# A nanobody interface on dihydroorotate dehydrogenase

Dihydroorotate dehydrogenase is a flavin enzyme of pyrimidine biosynthesis. The target here was the protein from Methanobacteriales, possibly a single domain of it. The site consisted mostly of loops, with contributions from helices and strands, and it mixed arginines with acidic and nonpolar residues. All structures and binding outcomes described here were computed, and none was measured.

Target sequence: MILHKKIRVVDSIRVLAPMAGISDAEFCLKLIPYGFDMVTLGGYNADRETSRAGRLIAQRGRPEFDFECSELRSIINHEASRIKEMFDVMVSVNIRALEPERMVEISSIESVDVVEINAHCRQPEITEIGAGQSMLLDPEFLEDFTAEVTRRAKSEVSVKIRGNVPGADTLGVAGVLADLGVDYIHLDAMKPGEDRADLELVSLVSGVKGDSILIGNNSVRDLESARAMLAAGADAVSVARAAISGRLGFNLRELKFNSD

Starting binder, a nanobody (VHH) of 118 residues: DVQLVESGGGLVQPGGSLRLSCVASGFDLSKYDMGWVRQAPGKGLEWVSEIRTDGKTDQADSVKGRFAISRDNAKNTLYLQMNRLKPEDTAVYYCARGEEDAPDDGRAGQGTQVTVSS

This is the structural model for those sequences.
Amino acid sequence: MILHKKIRVVDSIRVLAPMAGISDAEFCLKLIPYGFDMVTLGGYNADRETSRAGRLIAQRGRPEFDFECSELRSIINHEASRIKEMFDVMVSVNIRALEPERMVEISSIESVDVVEINAHCRQPEITEIGAGQSMLLDPEFLEDFTAEVTRRAKSEVSVKIRGNVPGADTLGVAGVLADLGVDYIHLDAMKPGEDRADLELVSLVSGVKGDSILIGNNSVRDLESARAMLAAGADAVSVARAAISGRLGFNLRELKFNSD
Amino acid sequence: DVQLVESGGGLVQPGGSLRLSCVASGFDLSKYDMGWVRQAPGKGLEWVSEIRTDGKTDQADSVKGRFAISRDNAKNTLYLQMNRLKPEDTAVYYCARGEEDAPDDGRAGQGTQVTVSS
């Protein structure tokens, strides 16, 4: 029995996905009026190893990866509180980490509703140390890490994964995450070399997600593509690139989830 | 390997113009949405402009009417024409391939420095 988790009534199915270097409180505040129920801050590097990797990435011209992890709790609390003061939405925080304790610490922040394990980042410095999408290639580590976070977190838990990673068993991973009782499986349904989501993959993952909420991500750029994601078996949709300008060309409140 | 090589930056006076180029290799530029982002000293990333696979373009409000994105698919090259430059346009400019997680996957180059100063 998980007595430390917040009790929530979920009708939130419209997610603003994390975009490193962009997804801060000010960005989220601009987008929420387009009909988002959950907005995601980060990705952040939460421990010493991922912070060191982030500094290496910054040295090659990606300064958005250079965070001081000792100040991260304060930064996240400030950003999440700004959003909560203005809107009644869920705040998720996307984290690159190798130590489950760092996820647990962030999960205790009052204004944070969801901690999202980043099993998605493919920056070489991150994957080389076994973080990001490399977690998909080490299912024993991913399972142990996620189990510890799920057991101890004070918030809900999401895991963001990238589909069609060579050598990874996407369905096997999704099934393990569901068995561990993660609240959300956030699937980037990318199809390498194609300008569209792999909706067949979404359908397959939907078949093994159990009680977890499947958030479908990739190429959600209008109401038609959002509806296609839901029709494929996602419980929620996630928008990233279509929102990058700080504007959205459609209103997500027009999306109907419960009318058959 | 995916590579993006930005060039065409430099020092320019306010009101001047520059044309940035981004040569792509390791992928077919015509099959992706492509864009420009910039980072001013001490600031976060700012999205600047995008050109979609169907040729439609969009720009940030701060550069609308002054910057124009284009591409030459035969040369696998993306361009940013920057006119009526202002000091606040000073930044390192990066081109980016349109990936769903956008700036953290889509940039591969070191960028090109644009400095607008008297």

Residues are numbered sequentially along each chain, without an antibody numbering scheme. Each variant carried one edit and was compared with the reference, meaning the best design up to that point. The starting nanobody was the first reference.

## The acidic stretch of CDR3

The edit E100D, in the binder's third complementarity-determining region (CDR3), left predicted affinity about the same. Binder Glu100 had rested against target Asn218 and Ala240 and formed hydrogen bonds to the backbone of Ser219 and Ala240. Aspartate, shorter by a methylene group, gave up those contacts and only grazed target Arg241. Elsewhere, the backbone of binder Gly98 gained a hydrogen bond to Arg241, while binder Lys64 came near the similarly charged target Arg247. The retained negative charge and the new backbone bond may have offset the losses. The reference kept Glu100.

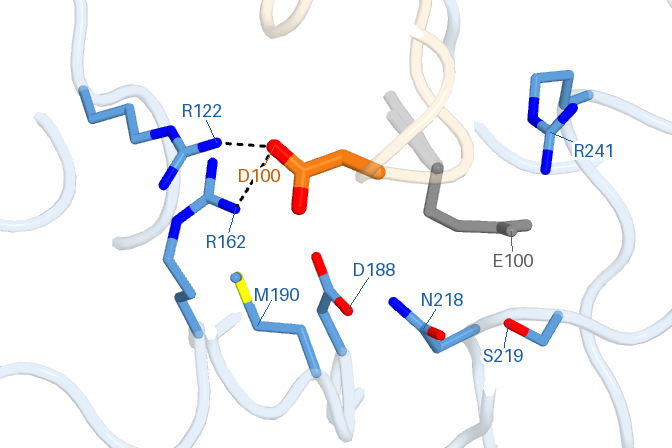
The E100D edit, with the old side chain in gray, the new one in orange and target residues in blue, including Asn218, Ser219 and Arg241. These views use one predicted model apiece and draw its polar contacts as dashes; the discussion ignores those that don't recur across predictions.

With D105E, predicted affinity fell. Binder Asp105 had lain against target Arg122 and formed salt bridges with it and with Arg162. The glutamate variant could not be placed reliably on the target, so its contacts were unknown. Since the charge was unchanged, the likely difficulty was length, which could have carried the carboxylate out of register with the arginines. Asp105 was retained.

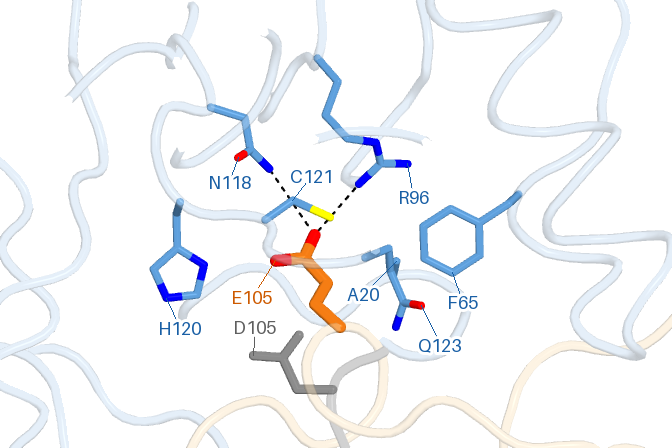
The D105E edit, shown with target residues including Arg96, His120, Cys121 and Gln123.

E99D made no appreciable difference to predicted binding. Binder Glu99 had formed a salt bridge with target Arg122, and aspartate preserved it. Binder Lys64 again approached target Arg247. The pairing at position 99 apparently had enough freedom to accept either length of acid, and the reference stayed as it was.

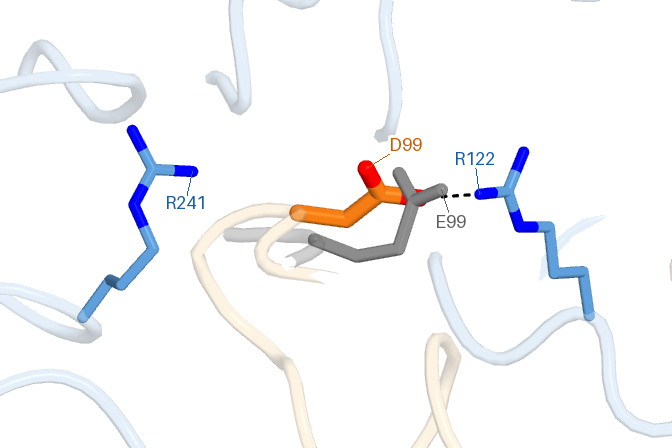
The E99D edit, shown with target Arg122 and Arg241.

Predicted binding was weaker after E100L. A leucine side chain could not supply the hydrogen bonds that binder Glu100 had made to the backbone of target Ser219 and Ala240, and no dependable arrangement of the complex emerged. Aspartate had also lost those bonds, however, without a penalty. The more plausible cause was therefore the exchange of a carboxylate for a hydrocarbon near target Arg241. The edit was dropped.

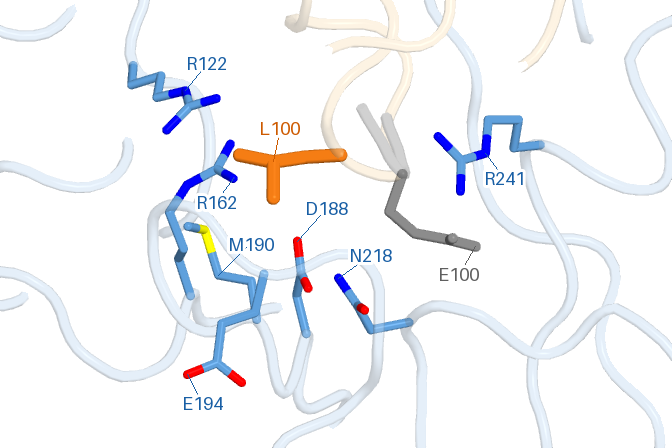
The E100L edit, shown with target residues including Arg162, Asn218 and Arg241.

## Position 32 in CDR1 and position 104 in CDR3

Y32H, in the binder's CDR1 loop, left predicted affinity essentially unchanged. Binder Tyr32 had made no persistent contact with the target, and histidine only brushed Gly193 and Glu194 in a target loop. So light a touch from the smaller ring seemed to add little, and the edit was not carried forward.

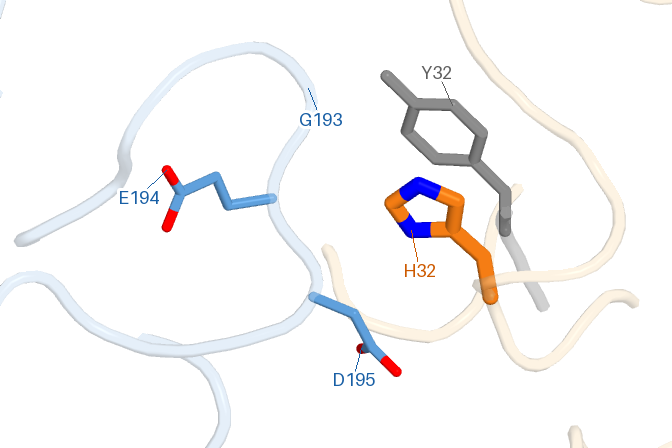
The Y32H edit, shown with target Gly193, Glu194 and Asp195.

Back in CDR3, D104L decreased predicted affinity. Binder Asp104 had sat against target Ala20, with its backbone hydrogen-bonded to target Arg62 and Gln123. The placement of the leucine variant was too uncertain to show which contacts survived. A branched, nonpolar side chain may have suited these polar surroundings poorly, or disturbed the loop shape that presented the backbone. The reference kept Asp104.

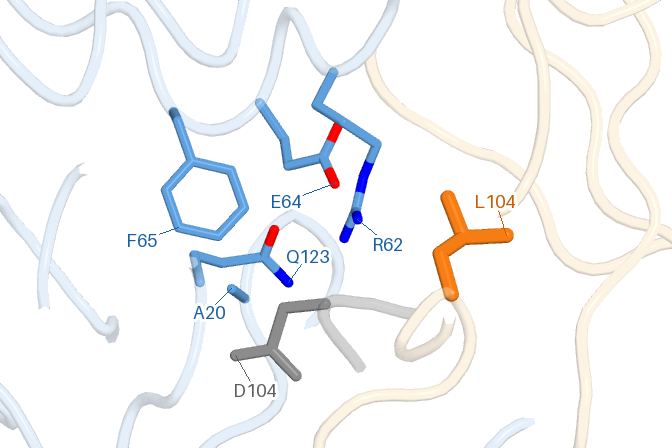
The D104L variant laid onto the earlier design's pose, with target Ala20, Arg62, Glu64, Phe65 and Gln123.

Predicted affinity rose with Y32W. Where tyrosine had found no lasting partner, binder Trp32 lay along target Gly193, Glu194 and Asp195. The broad indole ring probably reached a loop surface that neither tyrosine nor histidine could cover, helped by the exposed backbone at the glycine. CDR3 adjusted as well: the backbone of binder Gly98 bonded to target Arg241, binder Glu100 met target Asn217, and binder Pro103 lost touch with target Ile244. This variant became the reference.

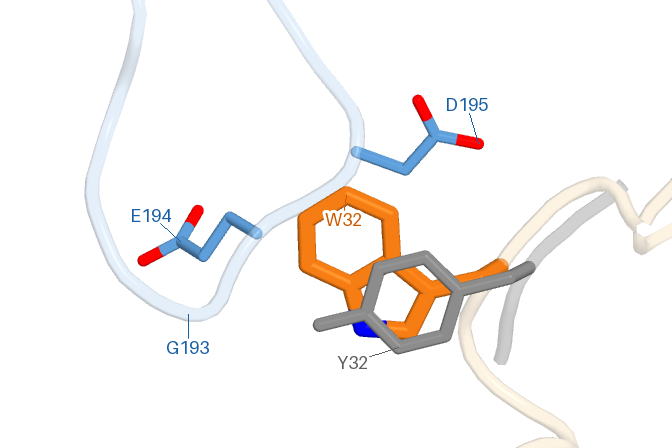
The Y32W edit, shown with target Gly193, Glu194 and Asp195.

## The ends of CDR3 and the surroundings of target Arg241

R107Q, at the end of CDR3, had a neutral effect on predicted binding. In the starting design, binder Arg107 had formed a salt bridge with target Glu64 while lying against the like-charged target Arg62. In the Trp32 reference it had no stable contact, and neither did glutamine, so there was apparently little to lose. Binder Asp104 gained a hydrogen bond to the backbone of target Ala20 without evident benefit. Arg107 stayed.

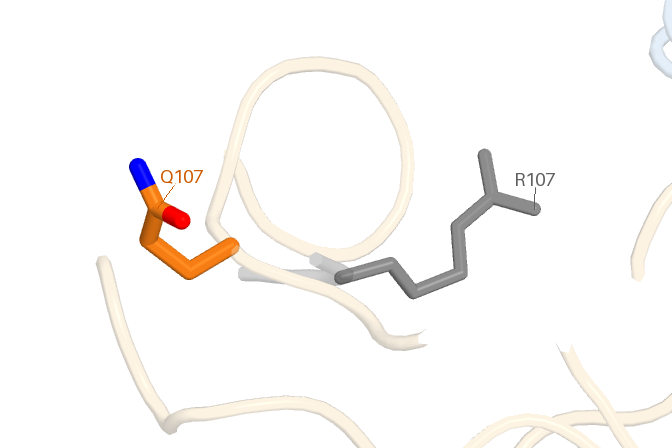
The R107Q edit, with the old binder laid onto the new pose and no target residue near enough to be drawn.

At the other end of the loop, G98A weakened predicted binding. Alanine kept the backbone hydrogen bond that binder Gly98 had made to target Arg241 and added close contact with that arginine. In the binder's framework, however, Tyr94 lost its hydrogen bond to the backbone of target Gly61. Glycine allows backbone conformations and close approaches that other residues resist, so even a methyl group may have altered how the loop was seated. The edit was set aside.

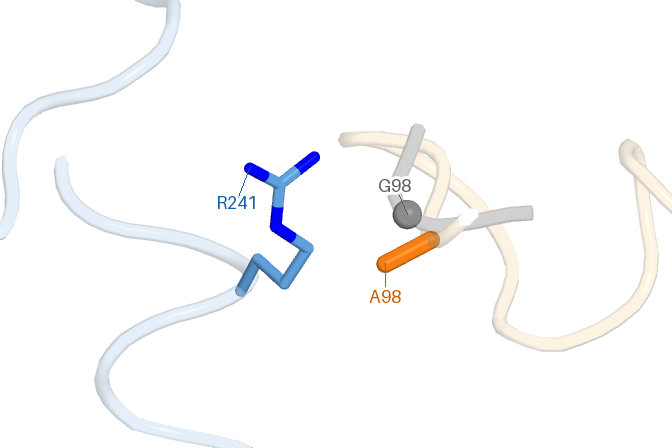
The G98A edit, shown with target Arg241.

Predicted affinity also fell with G98D. Binder Asp98 pressed against target Arg241 and formed a salt bridge in place of the glycine's backbone bond, but the nanobody shifted on the target. Binder Trp32 lost contact with target Gly193 and Asp195, and binder Arg52 moved away from the like-charged target Arg221. Electrostatic changes that looked favorable were seemingly outweighed by the cost of fitting a side chain here. The reference kept Gly98.

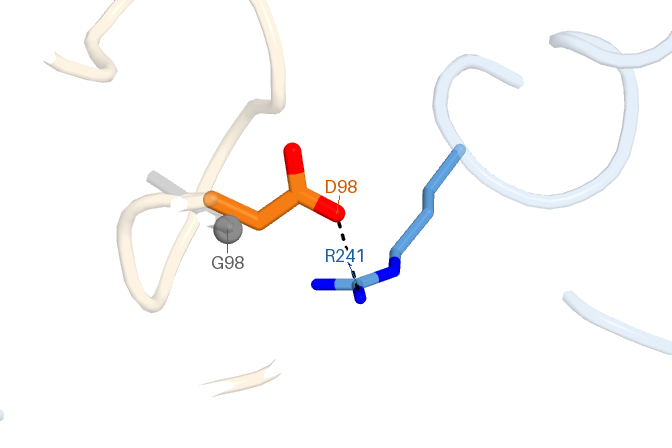
The G98D edit, with the old binder laid onto the new pose and target Arg241 drawn.

D33Y, in CDR1, lowered predicted affinity. Binder Asp33 had formed salt bridges with target Arg221 and Arg241, and its backbone had bonded to target Asp195 despite their shared charge. Tyrosine leaned on Asp195 and Arg241 and hydrogen-bonded to Arg221, but the salt bridges were gone. Binder Trp32 also lost contact with Asp195, while binder Glu100 lost its contact with target Asn217 and its bond to the Ala240 backbone. A small acid near these arginines was probably worth more than relief from the neighboring negative charge, and Asp33 was kept.

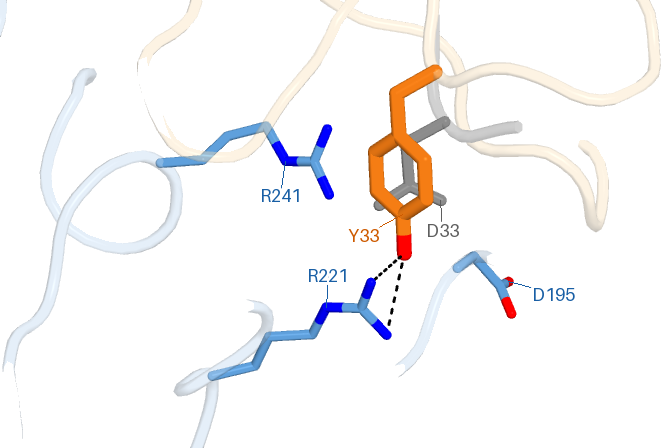
The D33Y edit, shown with target Asp195, Arg221 and Arg241.

With R107T, predicted affinity held level. Neither the reference's arginine nor the threonine engaged the target consistently. Binder Gln39 gained a hydrogen bond to target Glu64, and binder Asp104 gained contact with target Met19 and a bond to the Ala20 backbone. Binder Arg52 drew away from target Arg221, while binder Asp105 lost its salt bridge with target Arg122. These scattered changes may have cancelled out, and the reference was unchanged.

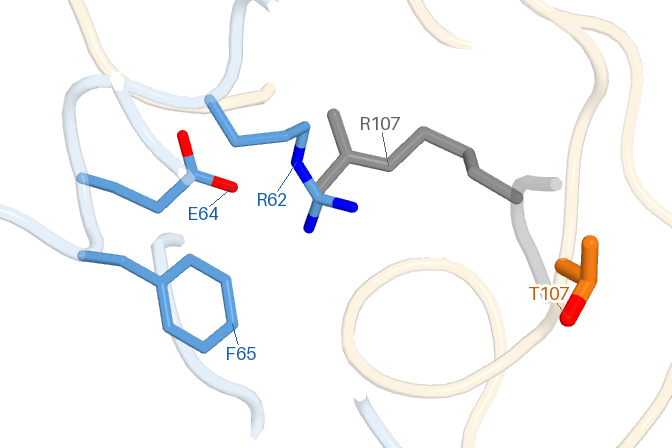
The R107T edit, shown with target Arg62, Glu64 and Phe65.

## CDR3 against the target helices

A102I increased predicted affinity by a large margin. Binder Ala102 had only skimmed target Met19 and Ile244, whereas isoleucine fitted against Arg241 and Ile244 on a target helix. Its larger hydrocarbon side chain probably filled space that alanine had left open, since both isoleucine and the aliphatic stem of arginine offer nonpolar surface.

The neighboring residues rearranged too. Binder Asp101 and Pro103 settled against target Met19, and Pro103 regained contact with Ile244. Asp101 lost its contact with target His120 and its salt bridge with Arg162, and binder Asp104 left target Ala20. The added nonpolar contact appeared to outweigh these losses, and the variant with Trp32 and Ile102 became the reference.

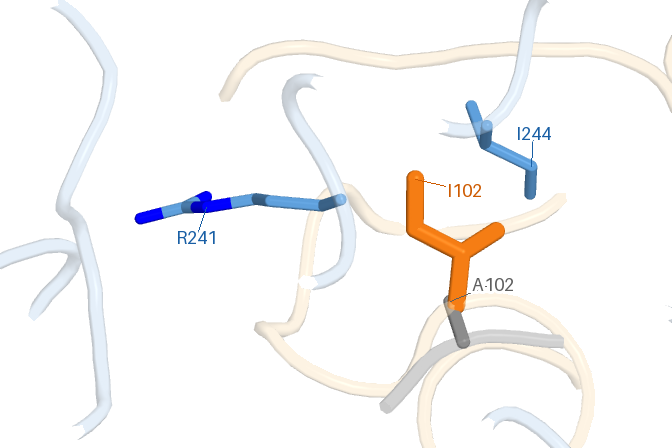
The A102I edit, shown with target Arg241 and Ile244.

When G98A was made in this reference, predicted binding was far weaker. The backbone hydrogen bond from binder position 98 to target Arg241 persisted, while binder Asp104 lost a salt bridge with target Arg62. These contacts did not explain so large a fall, although the result agreed with the earlier signs that the loop needed glycine's small size or flexibility. Gly98 again stayed.

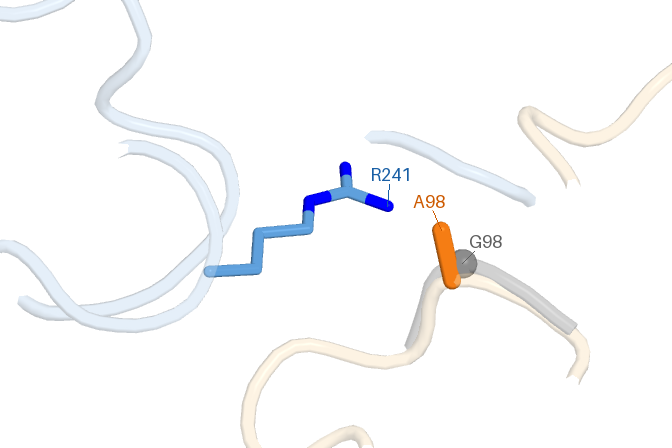
The G98A edit, shown with target Arg241.

D104E strengthened predicted binding. Binder Glu104 preserved the backbone hydrogen bonds to target Arg62 and Gln123 and still lay against Gln123. It gave up the aspartate's salt bridge with Arg62 and side-chain hydrogen bond to Gln123, but reached Phe65 in a target helix. The extra methylene may have improved the fit against the aromatic ring, while the carboxylate kept a polarity that leucine had lacked. The edit was carried forward.

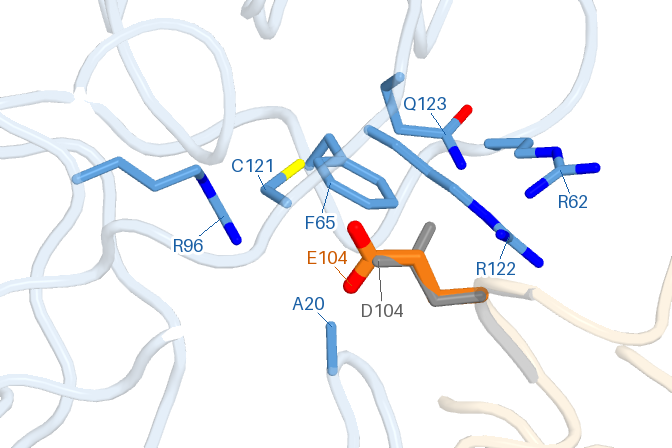
The D104E edit, shown with target residues including Arg62, Phe65 and Gln123.

## The interface as a whole

The best design overall combined Y32W, A102I and D104E. Its predicted binding was far stronger than that of the starting nanobody, and its interface was modelled with confidence.

Final sequence: DVQLVESGGGLVQPGGSLRLSCVASGFDLSKWDMGWVRQAPGKGLEWVSEIRTDGKTDQADSVKGRFAISRDNAKNTLYLQMNRLKPEDTAVYYCARGEEDIPEDGRAGQGTQVTVSS

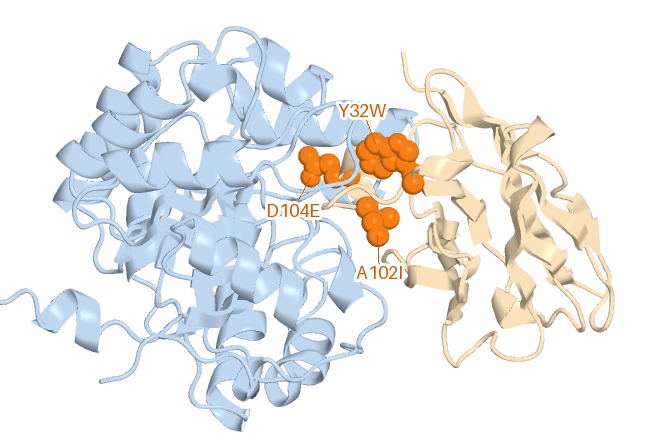
The whole final complex, with the target in pale blue, the binder in pale orange and the side chains that differ from the start as orange spheres.

The predictions favored a binder that met the target's arginines with acids and fitted closely against the surfaces between them. They preferred a broad aromatic ring at binder position 32 against target Gly193 to Asp195, a bulky aliphatic side chain at 102 against target Arg241 and Ile244, and glutamate at 104 beside target Phe65 and Gln123. Aspartate was favored at binder position 33, facing target Arg221, and at 105, facing target Arg122 and Arg162. Either acid served at 99 and 100, and position 107 accepted arginine, glutamine or threonine in the one background tested.

The binder's framework also contributed, although these positions were never varied. Leu45 lay against target Gly21, Ile22 and Glu64, Trp47 against target Ile244 and Ser245, and binder Asp58 and Asp61 paired with target Arg247.

The changes to avoid, according to the predictions, were leucine in place of the acids at 100 or 104, tyrosine at 33, and a longer acid at 105. Position 98 was best left as glycine, even when a replacement offered a new salt bridge.